Q: A valine in one of the target's loops is ringed by side chains from both chains of the starting antibody Fv. The target is a bacterial 4-oxalocrotonate tautomerase-like domain-containing protein.

Target: MPLMYVNYPEDTFTQEAIDKLAMQLTNFGEDAEKIPKTPYLFSTTWVYFRPYPKELVFHGGKSGGRNVISLEVNVFEGGLDYAAKKEFYKKATDAIAEATGMPKDKRRPVYILFRDVPDINWGFFGNIIAINDLLVASEDEEPI

Starting Fv: VH: QVQLQESGPGLVKPSETLSLTCTVSGFSITSALLHWVRQAPGKGLEWLGVIMSIEKTNYNTPFTSRLTISVDTSKNQFSLKLSSVTAADTAVYYCARSYLTYFDHWGQGTLVTVSS VL: EIVLTQSPDFQSVTPKEKVTITCRASQSVDISLHWYQQKPDQSPKLLIKHASELASGIPSRFSGSGSGTDFTLTINSLEAEDAATYYCQQWYKLPVTFGQGTKLEIK

This is the structural model for those sequences.
Amino acid sequence: MPLMYVNYPEDTFTQEAIDKLAMQLTNFGEDAEKIPKTPYLFSTTWVYFRPYPKELVFHGGKSGGRNVISLEVNVFEGGLDYAAKKEFYKKATDAIAEATGMPKDKRRPVYILFRDVPDINWGFFGNIIAINDLLVASEDEEPI
Amino acid sequence: QVQLQESGPGLVKPSETLSLTCTVSGFSITSALLHWVRQAPGKGLEWLGVIMSIEKTNYNTPFTSRLTISVDTSKNQFSLKLSSVTAADTAVYYCARSYLTYFDHWGQGTLVTVSS
Amino acid sequence: EIVLTQSPDFQSVTPKEKVTITCRASQSVDISLHWYQQKPDQSPKLLIKHASELASGIPSRFSGSGSGTDFTLTINSLEAEDAATYYCQQWYKLPVTFGQGTKLEIK
């Protein structure tokens, strides 16, 4: 159920690349949580693509940001250990680089930030929700 | 440290209600996913049901008409009631906590015998 | 309901030998398949989670593999204390189900 935001300079991705990357990030996030990929549970992972005008993206204090991308990942606290996060960083960076056409042998300016969110700080369908509660509901719920 | 402990009568008469309590410590019962699992003598493990942190329940199909699982957060306890018992309900009853899809902690189990 | 079928039901084994137990699911459970050890008069103990991850405090002679429908628990060098009944368990879908068990005895 990770909630993800991809921040990028406009025109970094084609729509085809976005569609593929969204599916990849969904799979990587659910694999990292080690929850079943039932239709309902799969639909609880959301990915938003947030394009920025190029002149509003800065690195080193210079505008016109090129190929700098950040991924924000909100996950339940305690759900991912060191190894799971390390594997996610590699897979997500590789997928983002492929989506932009970056060569795999060059430096990949991709930030990935996890936010470990305590259960009581998750609101879903108007309730406080833990990841375990979604597991019990998955059999009877329609995909979002 | 996480602990679960079953308690209740070891003998129940046929047609009566089997009632057990699980007392938990080392974690908040309101943030946990808690289950009852039983094992008839010499037989395998049978999942009975689960109670969610929001007090919704899911029961294994054969037990939906006879089983009630409830929680008392003020006492850090959750309970099982199985009505209209027969000799087929004789088993060791375990309470367990799940994490993700596996059971990470089990109580020691309590034998309940259904006999006249 | 997802049925888990273990093989063999029973095996008598010599210490230090390699033991293999299989679990087959009636439909895919992805990696939501876990293994437990139960010694006589004791509660089950988690051995392997998510098909292949060793639980905390479990000796490295235990290992697990598989995904989807076919899973294997391996004990690479059996010790006398490993005499027990072994269960696989899934929660890909409710209801939670267990295999029928595999009992290991020492020759």

What surrounds that valine?

A: Target Val136 meets heavy-chain Leu33, Val50 and Met52 and light-chain Trp91 and Leu94, numbered sequentially along each chain. All structures and binding effects here are computed, and only experiments could confirm them.

Q: Light-chain Leu94 rests on target Val136. Will the target be bound less tightly after p.Leu94Ile?

A: Yes, far less tightly, by prediction. No reliable pose emerges, so it is only an inference that branching near the backbone fits badly here.

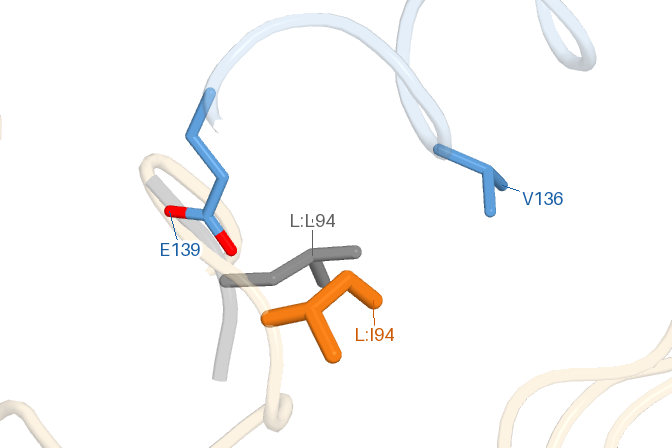
Light-chain p.Leu94Ile, with the old side chain gray, the new one orange, and target Val136 and Glu139 blue. Dashes in these pictures mark polar contacts in a single prediction; the text counts only contacts that most of the models share.

Q: Heavy-chain Leu33 touches target Asn132 and Val136. If we swap in p.Leu33Asp, does the binder hold on any differently?

A: Yes, it is predicted to lose much of its hold. Its placement is uncertain, but burying a carboxylate near target Asp133 is probably costly.

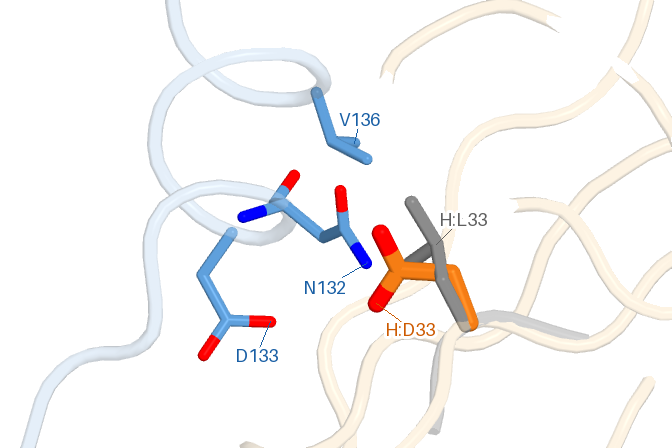
Heavy-chain p.Leu33Asp, laid onto the earlier pose, with target Asn132, Asp133 and Val136.

Q: Heavy-chain Ile54 just grazes target Ile128. How does p.Ile54Val look for binding?

A: Poor; predicted binding deteriorates. There is no dependable structure, and so faint a contact hardly explains the loss.

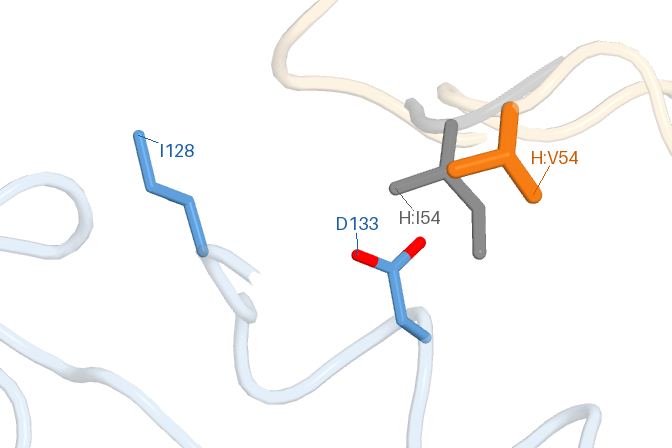
Heavy-chain p.Ile54Val with target Ile128 and Asp133.

Q: Heavy-chain Ser53 hydrogen-bonds to target Asp133 through both backbone and side chain. I'm curious whether p.Ser53Arg leaves the target bound more firmly than the running best does.

A: No, less firmly in the model, with the pose unresolved. Despite its complementary charge, arginine is probably too long to replace serine's close hydrogen bond.

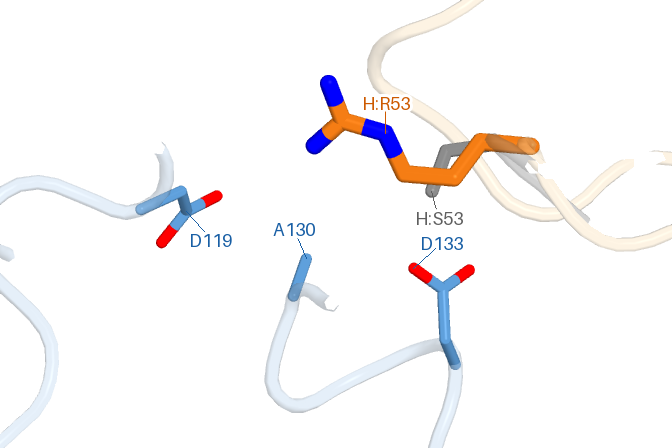
Heavy-chain p.Ser53Arg with target Asp119, Ala130 and Asp133.

Q: Back to heavy-chain Leu33, against target Asn132 and Val136. Up, down, or flat: binding after p.Leu33Tyr?

A: Far down, as computed. The contacts cannot be trusted, though the ring may simply be too bulky. The start remains the running best.

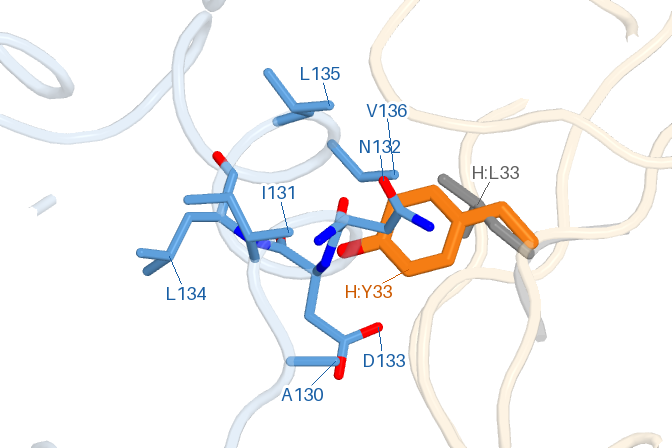
Heavy-chain p.Leu33Tyr, laid onto the earlier pose, with target Ala130 through Val136.

Q: Heavy-chain Leu100 hydrogen-bonds to target Asn132 through its backbone. Will the target be bound less tightly after p.Leu100Lys?

A: No, the prediction is tighter binding, and this becomes the running best. Lysine keeps that bond, adds hydrogen bonds to the backbones of target Glu33 and Gly79, and lies against both and Ile35. Heavy-chain Thr101 loses contact with target Leu135. The gain likely comes from an amine reaching carbonyls that leucine cannot bond to.

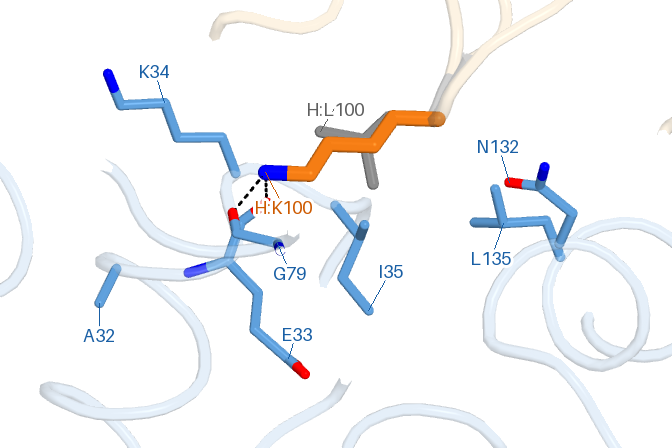
Heavy-chain p.Leu100Lys with target Glu33, Ile35, Gly79 and Asn132.

Q: Light-chain Trp91 covers target Leu135 and Val136. With p.Trp91Ile, does the binder hold on any differently?

A: Yes, its predicted hold weakens sharply, and it finds no convincing position. Isoleucine presumably cannot cover this hydrophobic patch as the broad indole does.

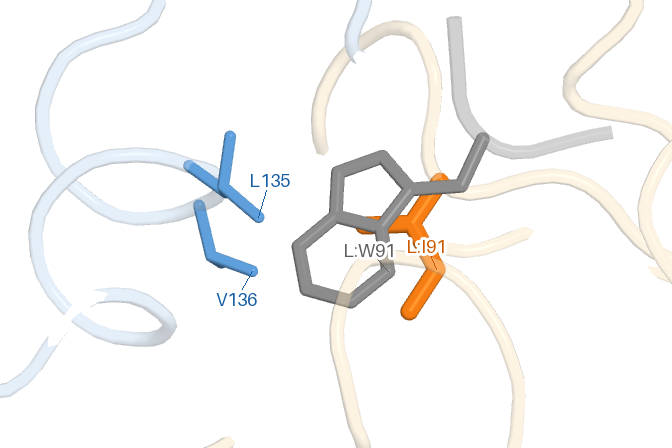
Light-chain p.Trp91Ile with target Leu135 and Val136.

Q: Heavy-chain Val50 also meets target Val136. How does p.Val50Ile look?

A: Poor; modelled binding deteriorates. Isoleucine makes no lasting target contact, and heavy-chain Met52 leaves target Asp133. Target Glu139 trades its packing and salt bridge with light-chain Lys93 for contact with Leu94 next door. The extra carbon may nudge the interface out of place.

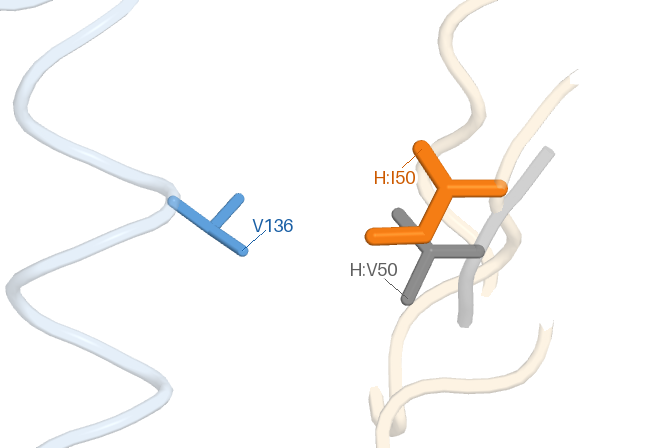
Heavy-chain p.Val50Ile with target Val136.

Q: This step again replaces heavy-chain Leu33, which touches target Asn132 and Val136. Does p.Leu33Ile leave the target bound more firmly than the running best does?

A: No, less firmly, by prediction. Isoleucine keeps only Asn132, and target Glu139 again shifts from light-chain Lys93 to Leu94. Early branching on a side chain this large may fit awkwardly.

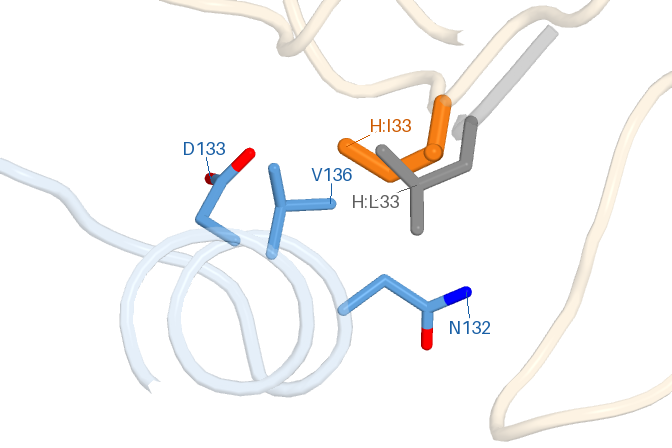
Heavy-chain p.Leu33Ile with target Asn132, Asp133 and Val136.

Q: Heavy-chain Lys100 engages target Glu33, Ile35, Gly79 and Asn132. Up, down, or flat after p.Lys100Thr?

A: Steeply down in the prediction, with no clear pose. Threonine is probably too short to reach the carbonyls that lysine bonds to.

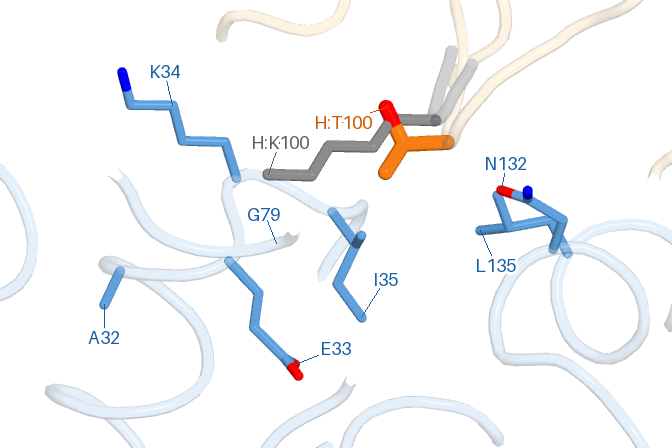
Heavy-chain p.Lys100Thr with target Glu33, Ile35, Gly79 and Asn132.

Q: Heavy-chain Met52 lies against target Asp133 and Val136. Will the target be bound less tightly after p.Met52Asn?

A: No, more tightly as modelled, so the swap is kept. Asparagine retains both contacts and hydrogen-bonds to the Asp133 backbone, while heavy-chain Lys56 gains a bond to the Val136 backbone. A compact amide seems to suit this exposed stretch of main chain.

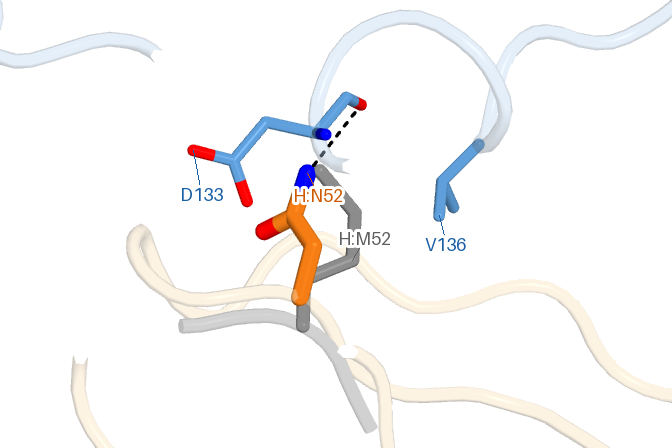
Heavy-chain p.Met52Asn with target Asp133 and Val136.

Q: Light-chain Leu94 still rests on target Val136. If we swap in p.Leu94Pro, does the hold change?

A: Yes, it is expected to loosen. Proline touches target Glu139 instead, and heavy-chain Lys56 loses its bond to Val136. Leucine's shape apparently helps keep that valine seated.

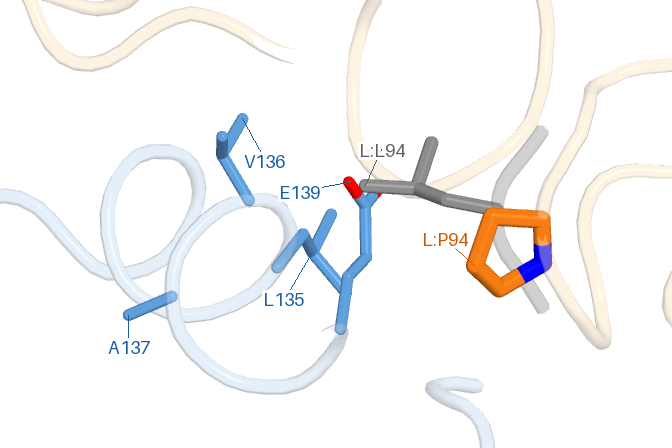
Light-chain p.Leu94Pro with target Val136 and Glu139.

Q: Heavy-chain Lys100 bonds to the backbones of target Glu33 and Gly79. How does p.Lys100Phe look?

A: Poor; computed binding falls. The ring settles on target Ile131 and Asn132, and the backbone bond to Asn132 survives. That packing seemingly cannot repay the loss of the amine's hydrogen bonds.

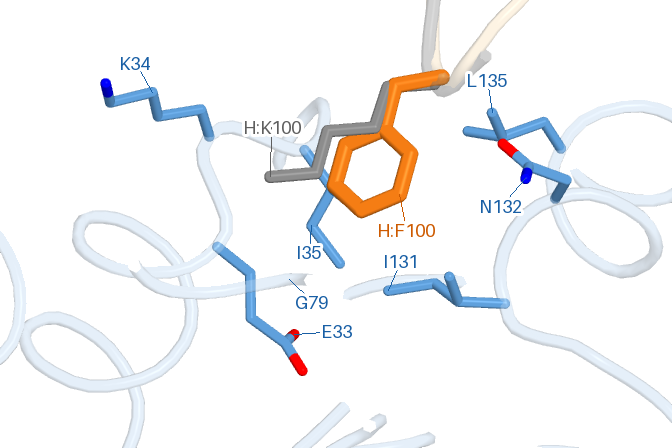
Heavy-chain p.Lys100Phe with target Glu33, Gly79, Ile131 and Asn132.

Q: Heavy-chain Leu33 spans target Asn132 and Val136. I'm curious whether p.Leu33Val leaves the target bound more firmly.

A: Yes, more firmly by prediction, making this the running best. Valine touches only Asn132, while light-chain Trp91 regains contact with Val136. Isoleucine also touched only Asn132, so valine's smaller size may be what lets its neighbours close in, though the isoleucine step lacked heavy-chain Asn52.

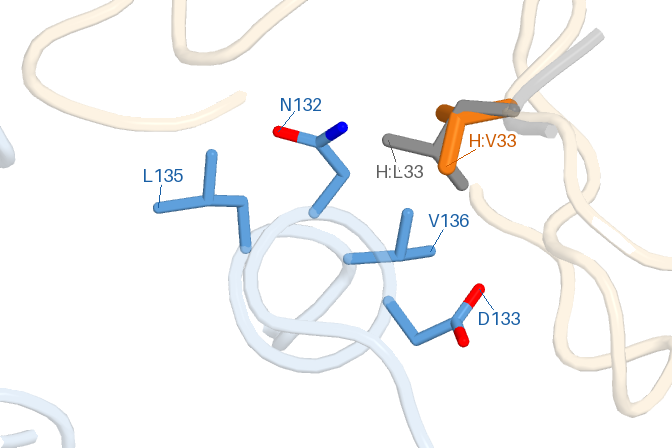
Heavy-chain p.Leu33Val with target Asn132, Leu135 and Val136.

Q: Light-chain Lys93 leans on target Glu139 and forms a salt bridge with it. Up, down, or flat after p.Lys93Val?

A: Up, as computed, and the swap carries forward. Valine still touches Glu139, without the bridge. Light-chain Tyr92 gains a hydrogen bond to the backbone of target Lys37, while light-chain Trp91 slips off target Val136. Valine may steady the loop, and exposed salt bridges often contribute little.

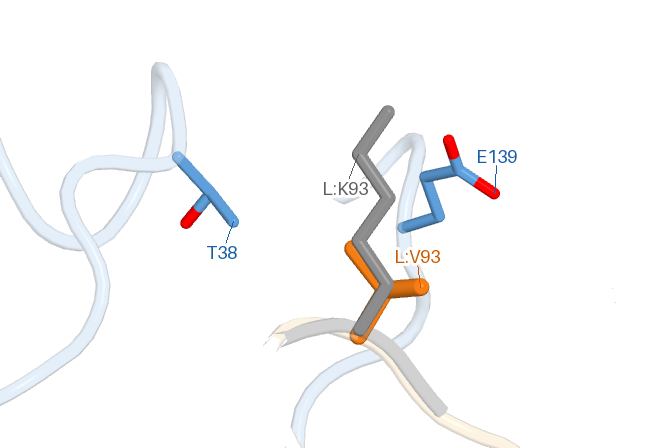
Light-chain p.Lys93Val with target Thr38 and Glu139.

Q: Heavy-chain Val33 sits on target Asn132. Will the target be bound less tightly after p.Val33Ala?

A: Yes, less tightly in the model. Alanine still meets Asn132, which gains a bond from the heavy-chain Ser98 backbone. Target Val136 recovers light-chain Trp91 but loses heavy-chain Lys56. A lone methyl probably underfills the space.

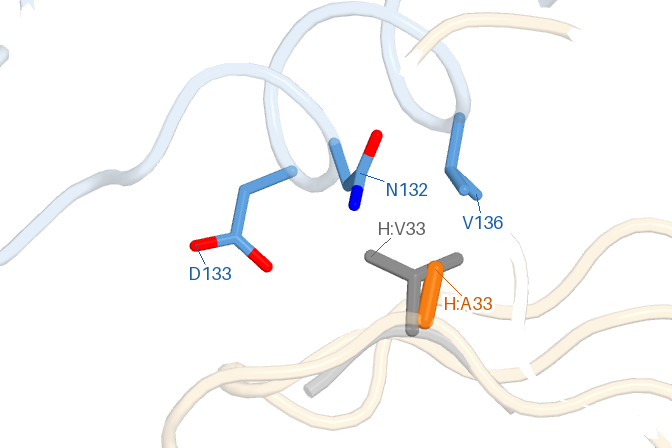
Heavy-chain p.Val33Ala with target Asn132, Asp133 and Val136.

Q: If p.Val33Tyr replaces that same heavy-chain valine on target Asn132, does the binder hold on any differently?

A: Yes, its predicted hold is far weaker. Tyrosine touches target Ala130, Asn132 and Asp133, but heavy-chain Asn52 and Lys56 lose their bonds to the target backbone, and heavy-chain Ile54 leaves target Ile129. The ring likely wedges CDR-H2 away.

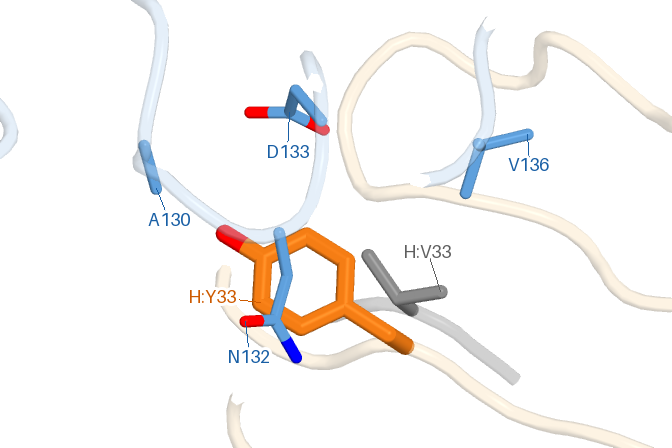
Heavy-chain p.Val33Tyr with target Ala130, Asn132, Asp133 and Val136.

Q: Which design ranks highest overall?

A: The one combining heavy-chain p.Leu33Val, p.Met52Asn and p.Leu100Lys with light-chain p.Lys93Val. Its predicted binding is far better than the start's, and its interface is modelled with confidence.

Final Fv: VH: QVQLQESGPGLVKPSETLSLTCTVSGFSITSAVLHWVRQAPGKGLEWLGVINSIEKTNYNTPFTSRLTISVDTSKNQFSLKLSSVTAADTAVYYCARSYKTYFDHWGQGTLVTVSS VL: EIVLTQSPDFQSVTPKEKVTITCRASQSVDISLHWYQQKPDQSPKLLIKHASELASGIPSRFSGSGSGTDFTLTINSLEAEDAATYYCQQWYVLPVTFGQGTKLEIK

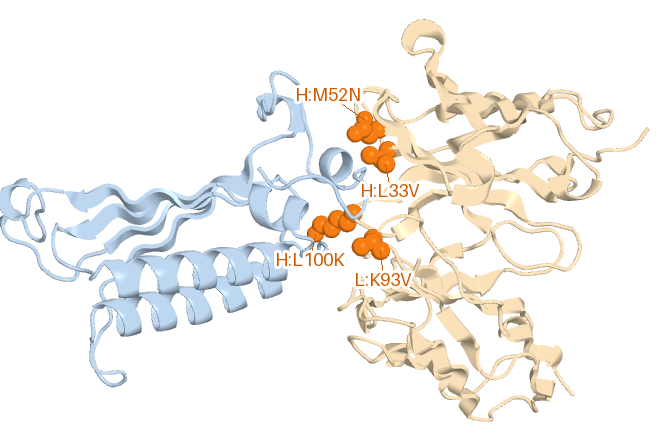
The whole final complex, with the target pale blue, the binder pale orange and the changed side chains as orange spheres.

Q: What does this target want from a binder?

A: The predictions favor hydrogen-bond donors that reach its backbone. Heavy-chain Lys100 serves target Glu33 and Gly79, heavy-chain Asn52 and Lys56 serve target Asp133 and Val136, and light-chain Tyr92 serves target Lys37. A small serine at heavy-chain 53 suits the side chain of target Asp133.

They also favor closely fitted nonpolar residues: light-chain Trp91 on target Leu135, light-chain Leu94 and heavy-chain Val50 around target Val136, and heavy-chain Val33 on target Asn132. Isoleucine is preferred to valine at heavy-chain 54, and valine to lysine at light-chain 93.

They disfavor a ring, an acid or too little bulk at heavy-chain 33, arginine at heavy-chain 53, losing the long amine at heavy-chain 100, and shrinking light-chain Trp91. Around target Val136, even conservative swaps to isoleucine cost predicted binding.